The target is a glutaredoxin domain-containing protein from Dasania marina: MTRPFKNLTPGNKMTEISIYGRADCPFCVKAVTLSKAKGYDYTFFNIIENNLTMDDLKKIIGRDVSTVPQIYKDKDYIGGYSEFEKTEIDSNS

The starting binder is a nanobody: QVQLVESGGGLVQAGGSLRLSCAASGSISSFNLMGWYRQAPGKQRELVAAIINEKSPSYADSVKGRFTLSRDNAKNTVYLQMNSLKPEDTAVYYCNVFSRRSYWGQGTQVTVSS

Folding the sequences together gives this model.
């Protein structure tokens, strides 16, 4: 049985993990390491290289966060490393 | 790949207004951040306004209430409406789009005279 061909856009996609952090932050390193181990499609956004302060990050996220990493699954905010470590990120989203 | 074209800068008297635009071409990932930074001579580049994933915009304290960031998704364009301009707003303004990596515009000069 063949599927309908409506919207055959291949832009769907691995789930994308976005990690905001600093390279010298141990939990940021752990988040990247976990992403590699799980085979996630991830991107590390280095806030120092992009001249973002934690105050800037709070404003962008819209939450009163004071630590890195800050992690997104596609458009959805996950939280820090503790939340990320517990999140099941498979193809079901 | 994402390419950015900025426009709308120029010279304006204090109290005046300008509208910057940044047209993005190419594929934008589901997670994205779009916004404006500025850099005055001898200073570090600083965030002015940003919007993450089409949520409500956020602003630097120094521009809050005077600047408005908006996004036209049909044109892949972001706008920065700058009202009540002050000489302290004089800088090169850069559009930034993060979509898997950071993309930067070439910069547009805004000069506010007394």
């Amino acid at each position: 049985m063949t599927r309908p061909f409506k919207n055959l856009t291949p832009g769907n996609k691995m789930t994308e993990i976005s990690i905001y952090g600093r390279a010298d932050c141990p939990f940021c390193v752990k988040a990247v390491t976990l992403s590699k181990a799980k085979g996630y499609d991830y991107t590390f956004f280095n806030i120092i290289e992009n001249n973002l302060t934690m105050d800037d990050l709070k404003k962008i996220i819209g939450r009163d966060v004071s630590t890195v990493p800050q992690i997104y699954k596609d458009k959805d905010y996950i939280g820090g490393y503790s939340e990320f470590e517990k999140t099941e990120i498979d193809s079901n989203s | 790949q994402v390419q950015l074209v900025e426009s709308g800068g120029g010279l304006v008297q204090a109290g005046g207004s300008l509208r910057l635009s940044c047209a993005a071409s190419g594929s934008i990932s589901s997670f994205n951040l779009m916004g404006w930074y500025r850099q005055a001579p001898g200073k570090q580049r600083e965030l002015v306004a940003a919007i993450i994933n089409e949520k409500s915009p956020s602003y630097a304290d120094s521009v809050k209430g005077r600047f408005t960031l908006s996004r036209d998704n049909a044109k892949n364009t972001v706008y920065l409406q700058m009202n009540s301009l002050k000489p302290e707003d004089t800088a090169v303004y850069y559009c930034n789009v993060f979509s898997r990596r950071s993309y930067w515009g070439q910069g547009t000069q805004v000069t506010v005279s007394s």

The site spans the target's strands (Glu16, Ser18, Tyr20, Asp41 to Phe45, Tyr72), helices (Asn50, Asp55, Asp56, Lys59, Ile60) and loops (Asn51, Leu52, Asp74, Lys75). Numbering is sequential along each chain, not by an antibody scheme. All structures here are computed, so every effect on binding is a prediction, not a measurement. Each mutant is made from the working design, the best nanobody so far, and compared with it.

Does Ala50Trp + Glu54Tyr bring a gain in affinity? No, predicted affinity falls. In CDR2, Ala50 only grazes target Ile60, while Glu54 forms a salt bridge with target Lys75. The mutant cannot be placed reliably, perhaps because tryptophan needs too much room or because tyrosine lacks the charge.

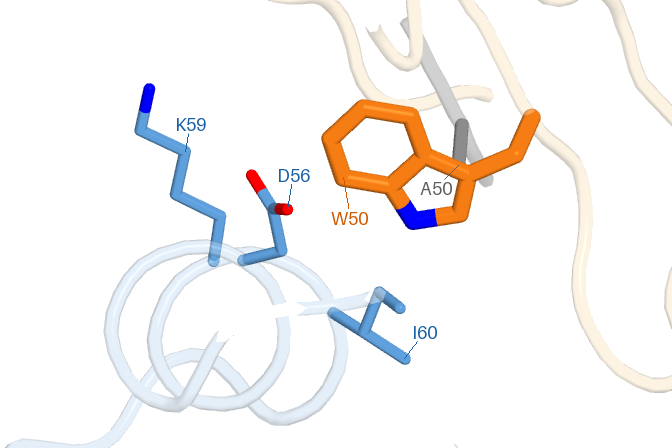
Ala50Trp near target Asp56, Lys59 and Ile60, with the old side chain gray, the new one orange and target residues blue. Dashes in these pictures mark polar contacts in a single prediction; the description keeps to bonds found in a majority of the models.

Will the target be bound less tightly after Phe31Ile + Ser102Gln? Yes, less tightly, the prediction says. Phe31 in CDR1 rests against target Ser18, Tyr20, Tyr72 and Asp74, and Ser102 in CDR3 hydrogen-bonds to target Asn50. Losing the broad ring or lengthening the polar side chain could spoil the fit, but the mutant's position is too uncertain to tell.

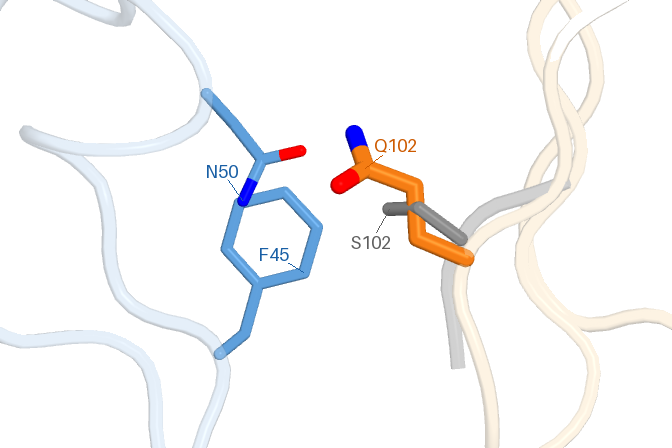
Ser102Gln, laid onto the earlier pose, near target Phe45 and Asn50.

How would Leu33Pro + Arg100Ser change engagement with the target? It is expected to weaken it. Leu33 in CDR1 brushes target Tyr20 and Ile60, and Arg100 in CDR3 forms salt bridges with target Glu16 and Asp41. No dependable complex emerges. Serine cannot replace that charge, and proline may distort the backbone.

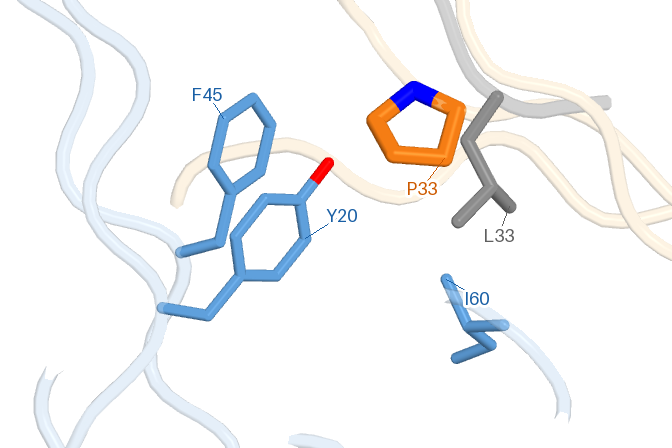
Leu33Pro near target Tyr20, Phe45 and Ile60.

Is Arg100Ile + Ser102Gly a stronger or weaker binder than the working design? Weaker, as modelled, with no settled placement. Isoleucine offers no charge to target Glu16 and Asp41, and glycine has no hydroxyl for target Asn50. Either loss could loosen CDR3.

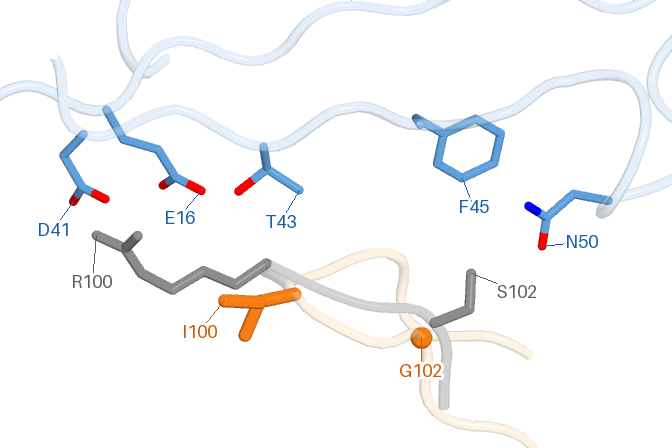
Arg100Ile + Ser102Gly, laid onto the earlier pose, near target Glu16, Asp41 and Asn50.

Is Phe98Ser + Arg100Leu positive, negative or null for predicted affinity? Negative, most likely. Phe98 in CDR3 lies against target Thr43 and Phe45, a surface that small, polar serine would cover poorly. Leucine again removes the charge at 100, and the binding arrangement is unresolved.

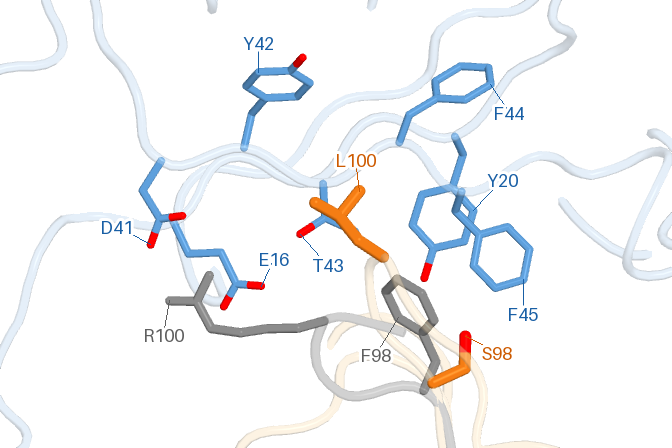
Phe98Ser + Arg100Leu, laid onto the earlier pose, near target Glu16, Asp41, Thr43 and Phe45.

Would Ser29Tyr + Ser102Lys bind less well than the working design? Yes, less well by prediction. Ser29 in CDR1 hardly meets target Glu16, whereas Ser102 has its hydrogen bond to target Asn50. Both replacements are much larger and may not fit, though no trustworthy structure shows this.

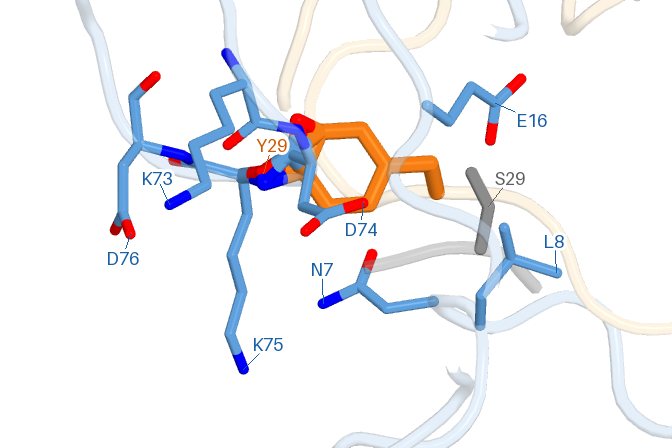
Ser29Tyr near target Glu16, Asp74 and Lys75.

Does Ile52Ser + Phe98Glu raise affinity? No, it lowers the computed affinity. Ile52 in CDR2 sits against target Ile60 and Tyr72, and Phe98 against target Thr43 and Phe45. Polar replacements plausibly suit these largely hydrophobic surfaces poorly, and the mutant finds no clear position.

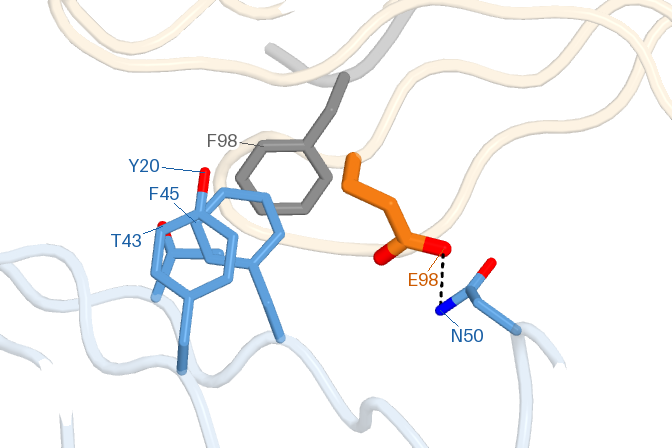
Phe98Glu near target Tyr20, Thr43 and Phe45.

Will Asn53Glu loosen the hold on the target? No, the predicted hold is about equally tight. Asn53 in CDR2 touches target Lys75 and hydrogen-bonds to its backbone. Glutamate keeps the contact but trades the hydrogen bond for a salt bridge, while the nanobody shifts and its Phe31 also reaches that lysine. The exchange seems roughly even, and the starting sequence remains the working design.

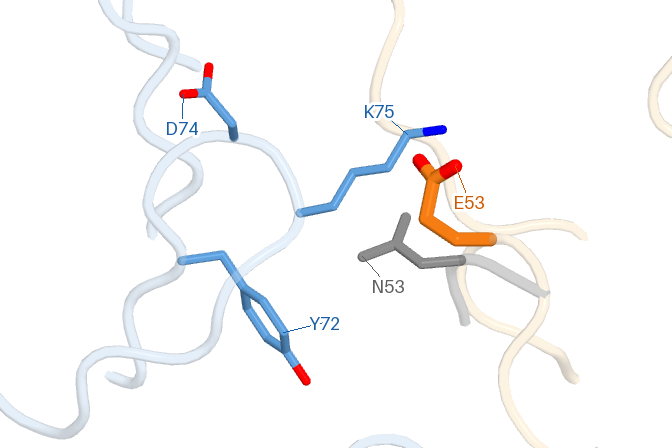
Asn53Glu near target Tyr72, Asp74 and Lys75.

What would Ser29Asn + Glu54Asp do to engagement? It strengthens the modelled engagement, and both mutations are carried forward. Asn29 has no lasting target contact, where serine grazed target Glu16. Asp54 keeps the salt bridge to target Lys75 and now also nestles against that residue. The shorter acid may seat the pair more snugly, but neither mutation is tested alone.

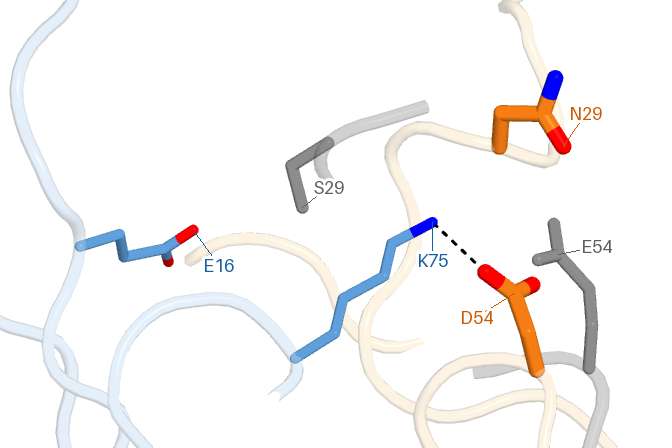
Ser29Asn + Glu54Asp near target Glu16 and Lys75.

Is Asn96Thr stronger or weaker than this working design? Far weaker, by prediction. Asn96 in CDR3 makes only glancing contact with target Asn50, yet this single mutation leaves no reliable complex. So light a contact does not explain the size of the loss; branched threonine may disturb the base of the loop.

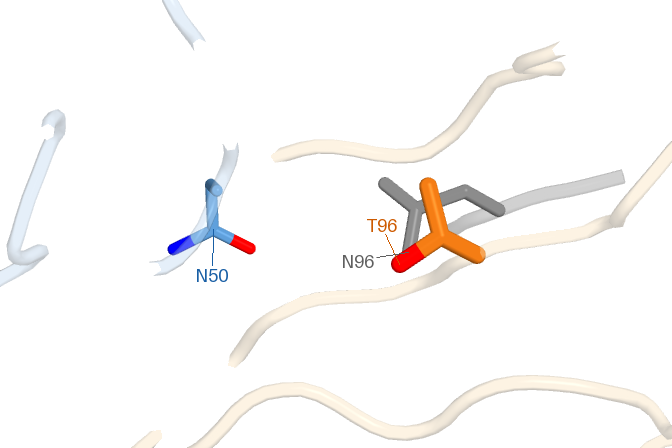
Asn96Thr near target Asn50.

How does Ile52Asn + Ser102Tyr rate for affinity: positive, negative or null? Strongly negative, most likely, in the model. Ile52 now lies against target Tyr20, Ile60 and Tyr72, where polar asparagine would be a poor match. Tyrosine may also be too bulky to reproduce Ser102's bond to target Asn50. The mutant's placement is uncertain.

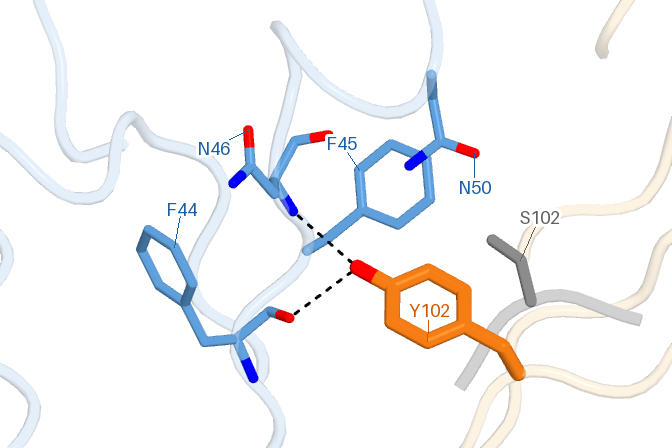
Ser102Tyr near target Phe45, Asn46 and Asn50.

Would Asn29Ser + Asn53Phe bind the target less well? No, it is predicted to bind far better and becomes the working design. Position 29 returns to serine, with no stable contact before or after. Asn53 touches only target Lys75, whereas Phe53 spreads across target Tyr72, Asp74 and Lys75. Elsewhere, the nanobody's Tyr37 and Asn96 gain hydrogen bonds to target Asn50. A ring covering the tyrosine and the lysine's carbon chain is a plausible explanation, though the mutations are not separated.

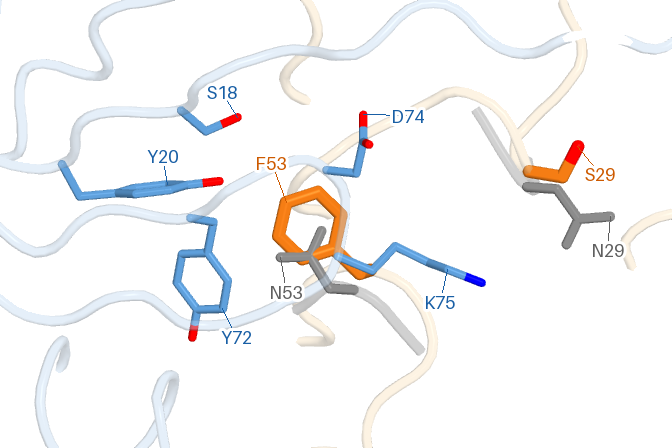
Asn29Ser + Asn53Phe near target Tyr72, Asp74 and Lys75.

Is Asn32Trp + Ser102Gly a gain for affinity? No, predicted affinity drops sharply. In CDR1, Trp32 replaces a hydrogen bond to target Ser18 with contact against target Ser18, Tyr20 and Phe45, while Gly102 loses the bond to target Asn50. In the framework, Arg45 reaches target Asn51, but Tyr37 loses its bond to target Asn50, Leu47 leaves target Leu52, and Asp61 loses its salt bridge to target Lys59. The added contacts apparently cannot repay these losses.

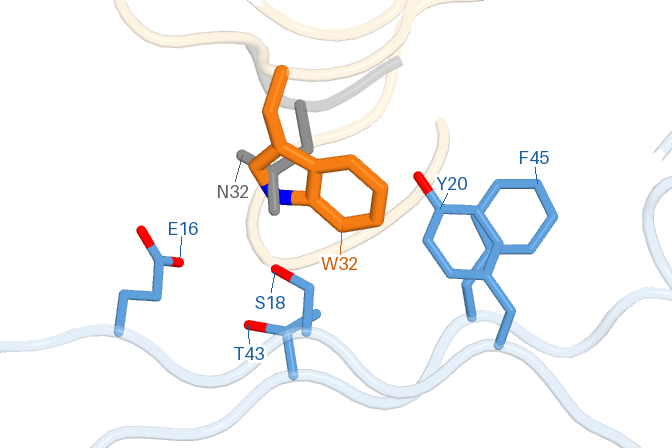
Asn32Trp near target Ser18, Tyr20 and Phe45.

Will the target be held less tightly after Leu33Phe? No, more tightly in the prediction, and the mutation is kept. Leu33 by now touches target Phe45 and Ile60; Phe33 touches target Phe45 and Leu52. The nanobody's Asn32 switches its hydrogen bond from target Ser18 to Glu16, and its Tyr37 gains target Asn51 and a bond to the backbone of target Asn50. Ile52 loses target Tyr20, and Arg100 loses a bond to target Thr43. This single mutation earns the credit, probably because the ring fills the hydrophobic patch better.

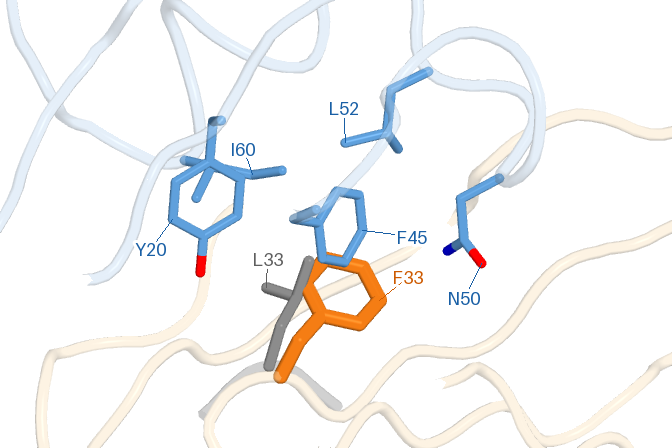
Leu33Phe near target Phe45, Leu52 and Ile60.

How would Ser29Leu + Phe31Glu alter engagement? It is expected to weaken it. Neither position holds a persistent target contact before or after, Phe31 having lost those it began with. The nanobody's Asn32 loses its bond to target Glu16, while its Phe33 gains target Ile60 and its Ile52 regains target Tyr20. These contacts give no clear explanation, so the effect may be indirect, through the shape of CDR1.

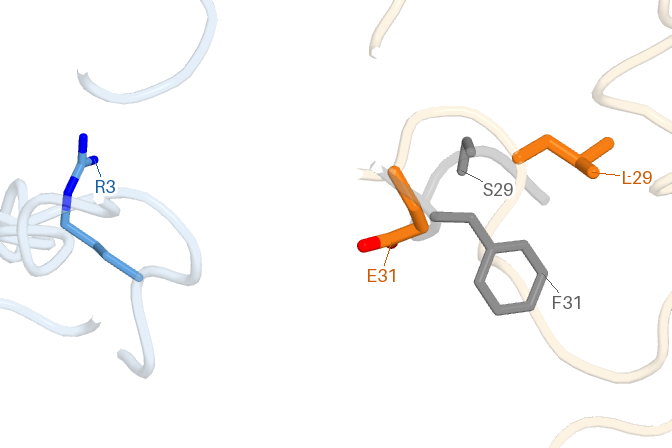
Ser29Leu + Phe31Glu with target Arg3.

Is Ser58Glu a stronger or weaker binder than the working design? Much weaker, as computed. Ser58 in CDR2 tucks against target Lys59 and Ile60, and glutamate there yields no credible complex. Although a lysine is close, the spot may be too tight for a longer, charged side chain.

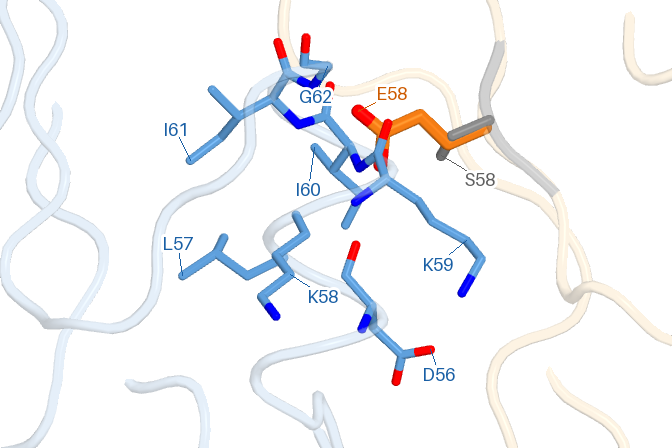
Ser58Glu, laid onto the earlier pose, near target Asp56, Lys59 and Ile60.

The best design overall carries Leu33Phe + Asn53Phe + Glu54Asp. It is predicted to bind far better than the start, with a confidently modelled interface: QVQLVESGGGLVQAGGSLRLSCAASGSISSFNFMGWYRQAPGKQRELVAAIIFDKSPSYADSVKGRFTLSRDNAKNTVYLQMNSLKPEDTAVYYCNVFSRRSYWGQGTQVTVSS

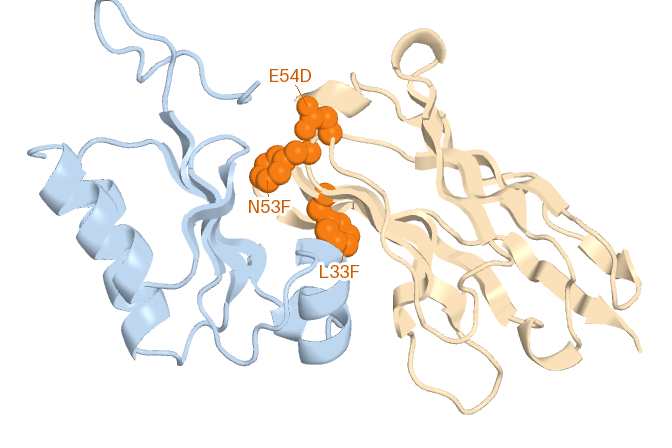
The final complex, with the target pale blue, the binder pale orange and side chains that differ from the start as orange spheres.

What, then, does this target want from a binder? The predictions favor hydrophobic cover for its nonpolar surface: Phe33 against target Phe45 and Leu52, Phe98 against target Thr43 and Phe45, Ile52 against target Ile60 and Tyr72, Phe53 against target Tyr72 and Lys75, and framework Leu47 against target Leu52 and Ile60. They favor complementary charges around it, with Asp54 for target Lys75, Asp61 for target Lys59 (despite target Asp55 nearby) and Arg100 for target Asp41. Polar side chains complete the fit, as Tyr37, Asn96 and Ser102 hydrogen-bond to target Asn50, and Asn32 to target Glu16. Small Ala50 and Ser58 sit beside target Ile60.

The clearest things to avoid are threonine at binder position 96 and glutamate at 58, each heavily penalized on its own. The predictions also disfavor polar residues at 52 or 98, tryptophan at 32 or 50, proline at 33, and replacing Arg100 or Ser102, although those warnings rest only on paired mutations.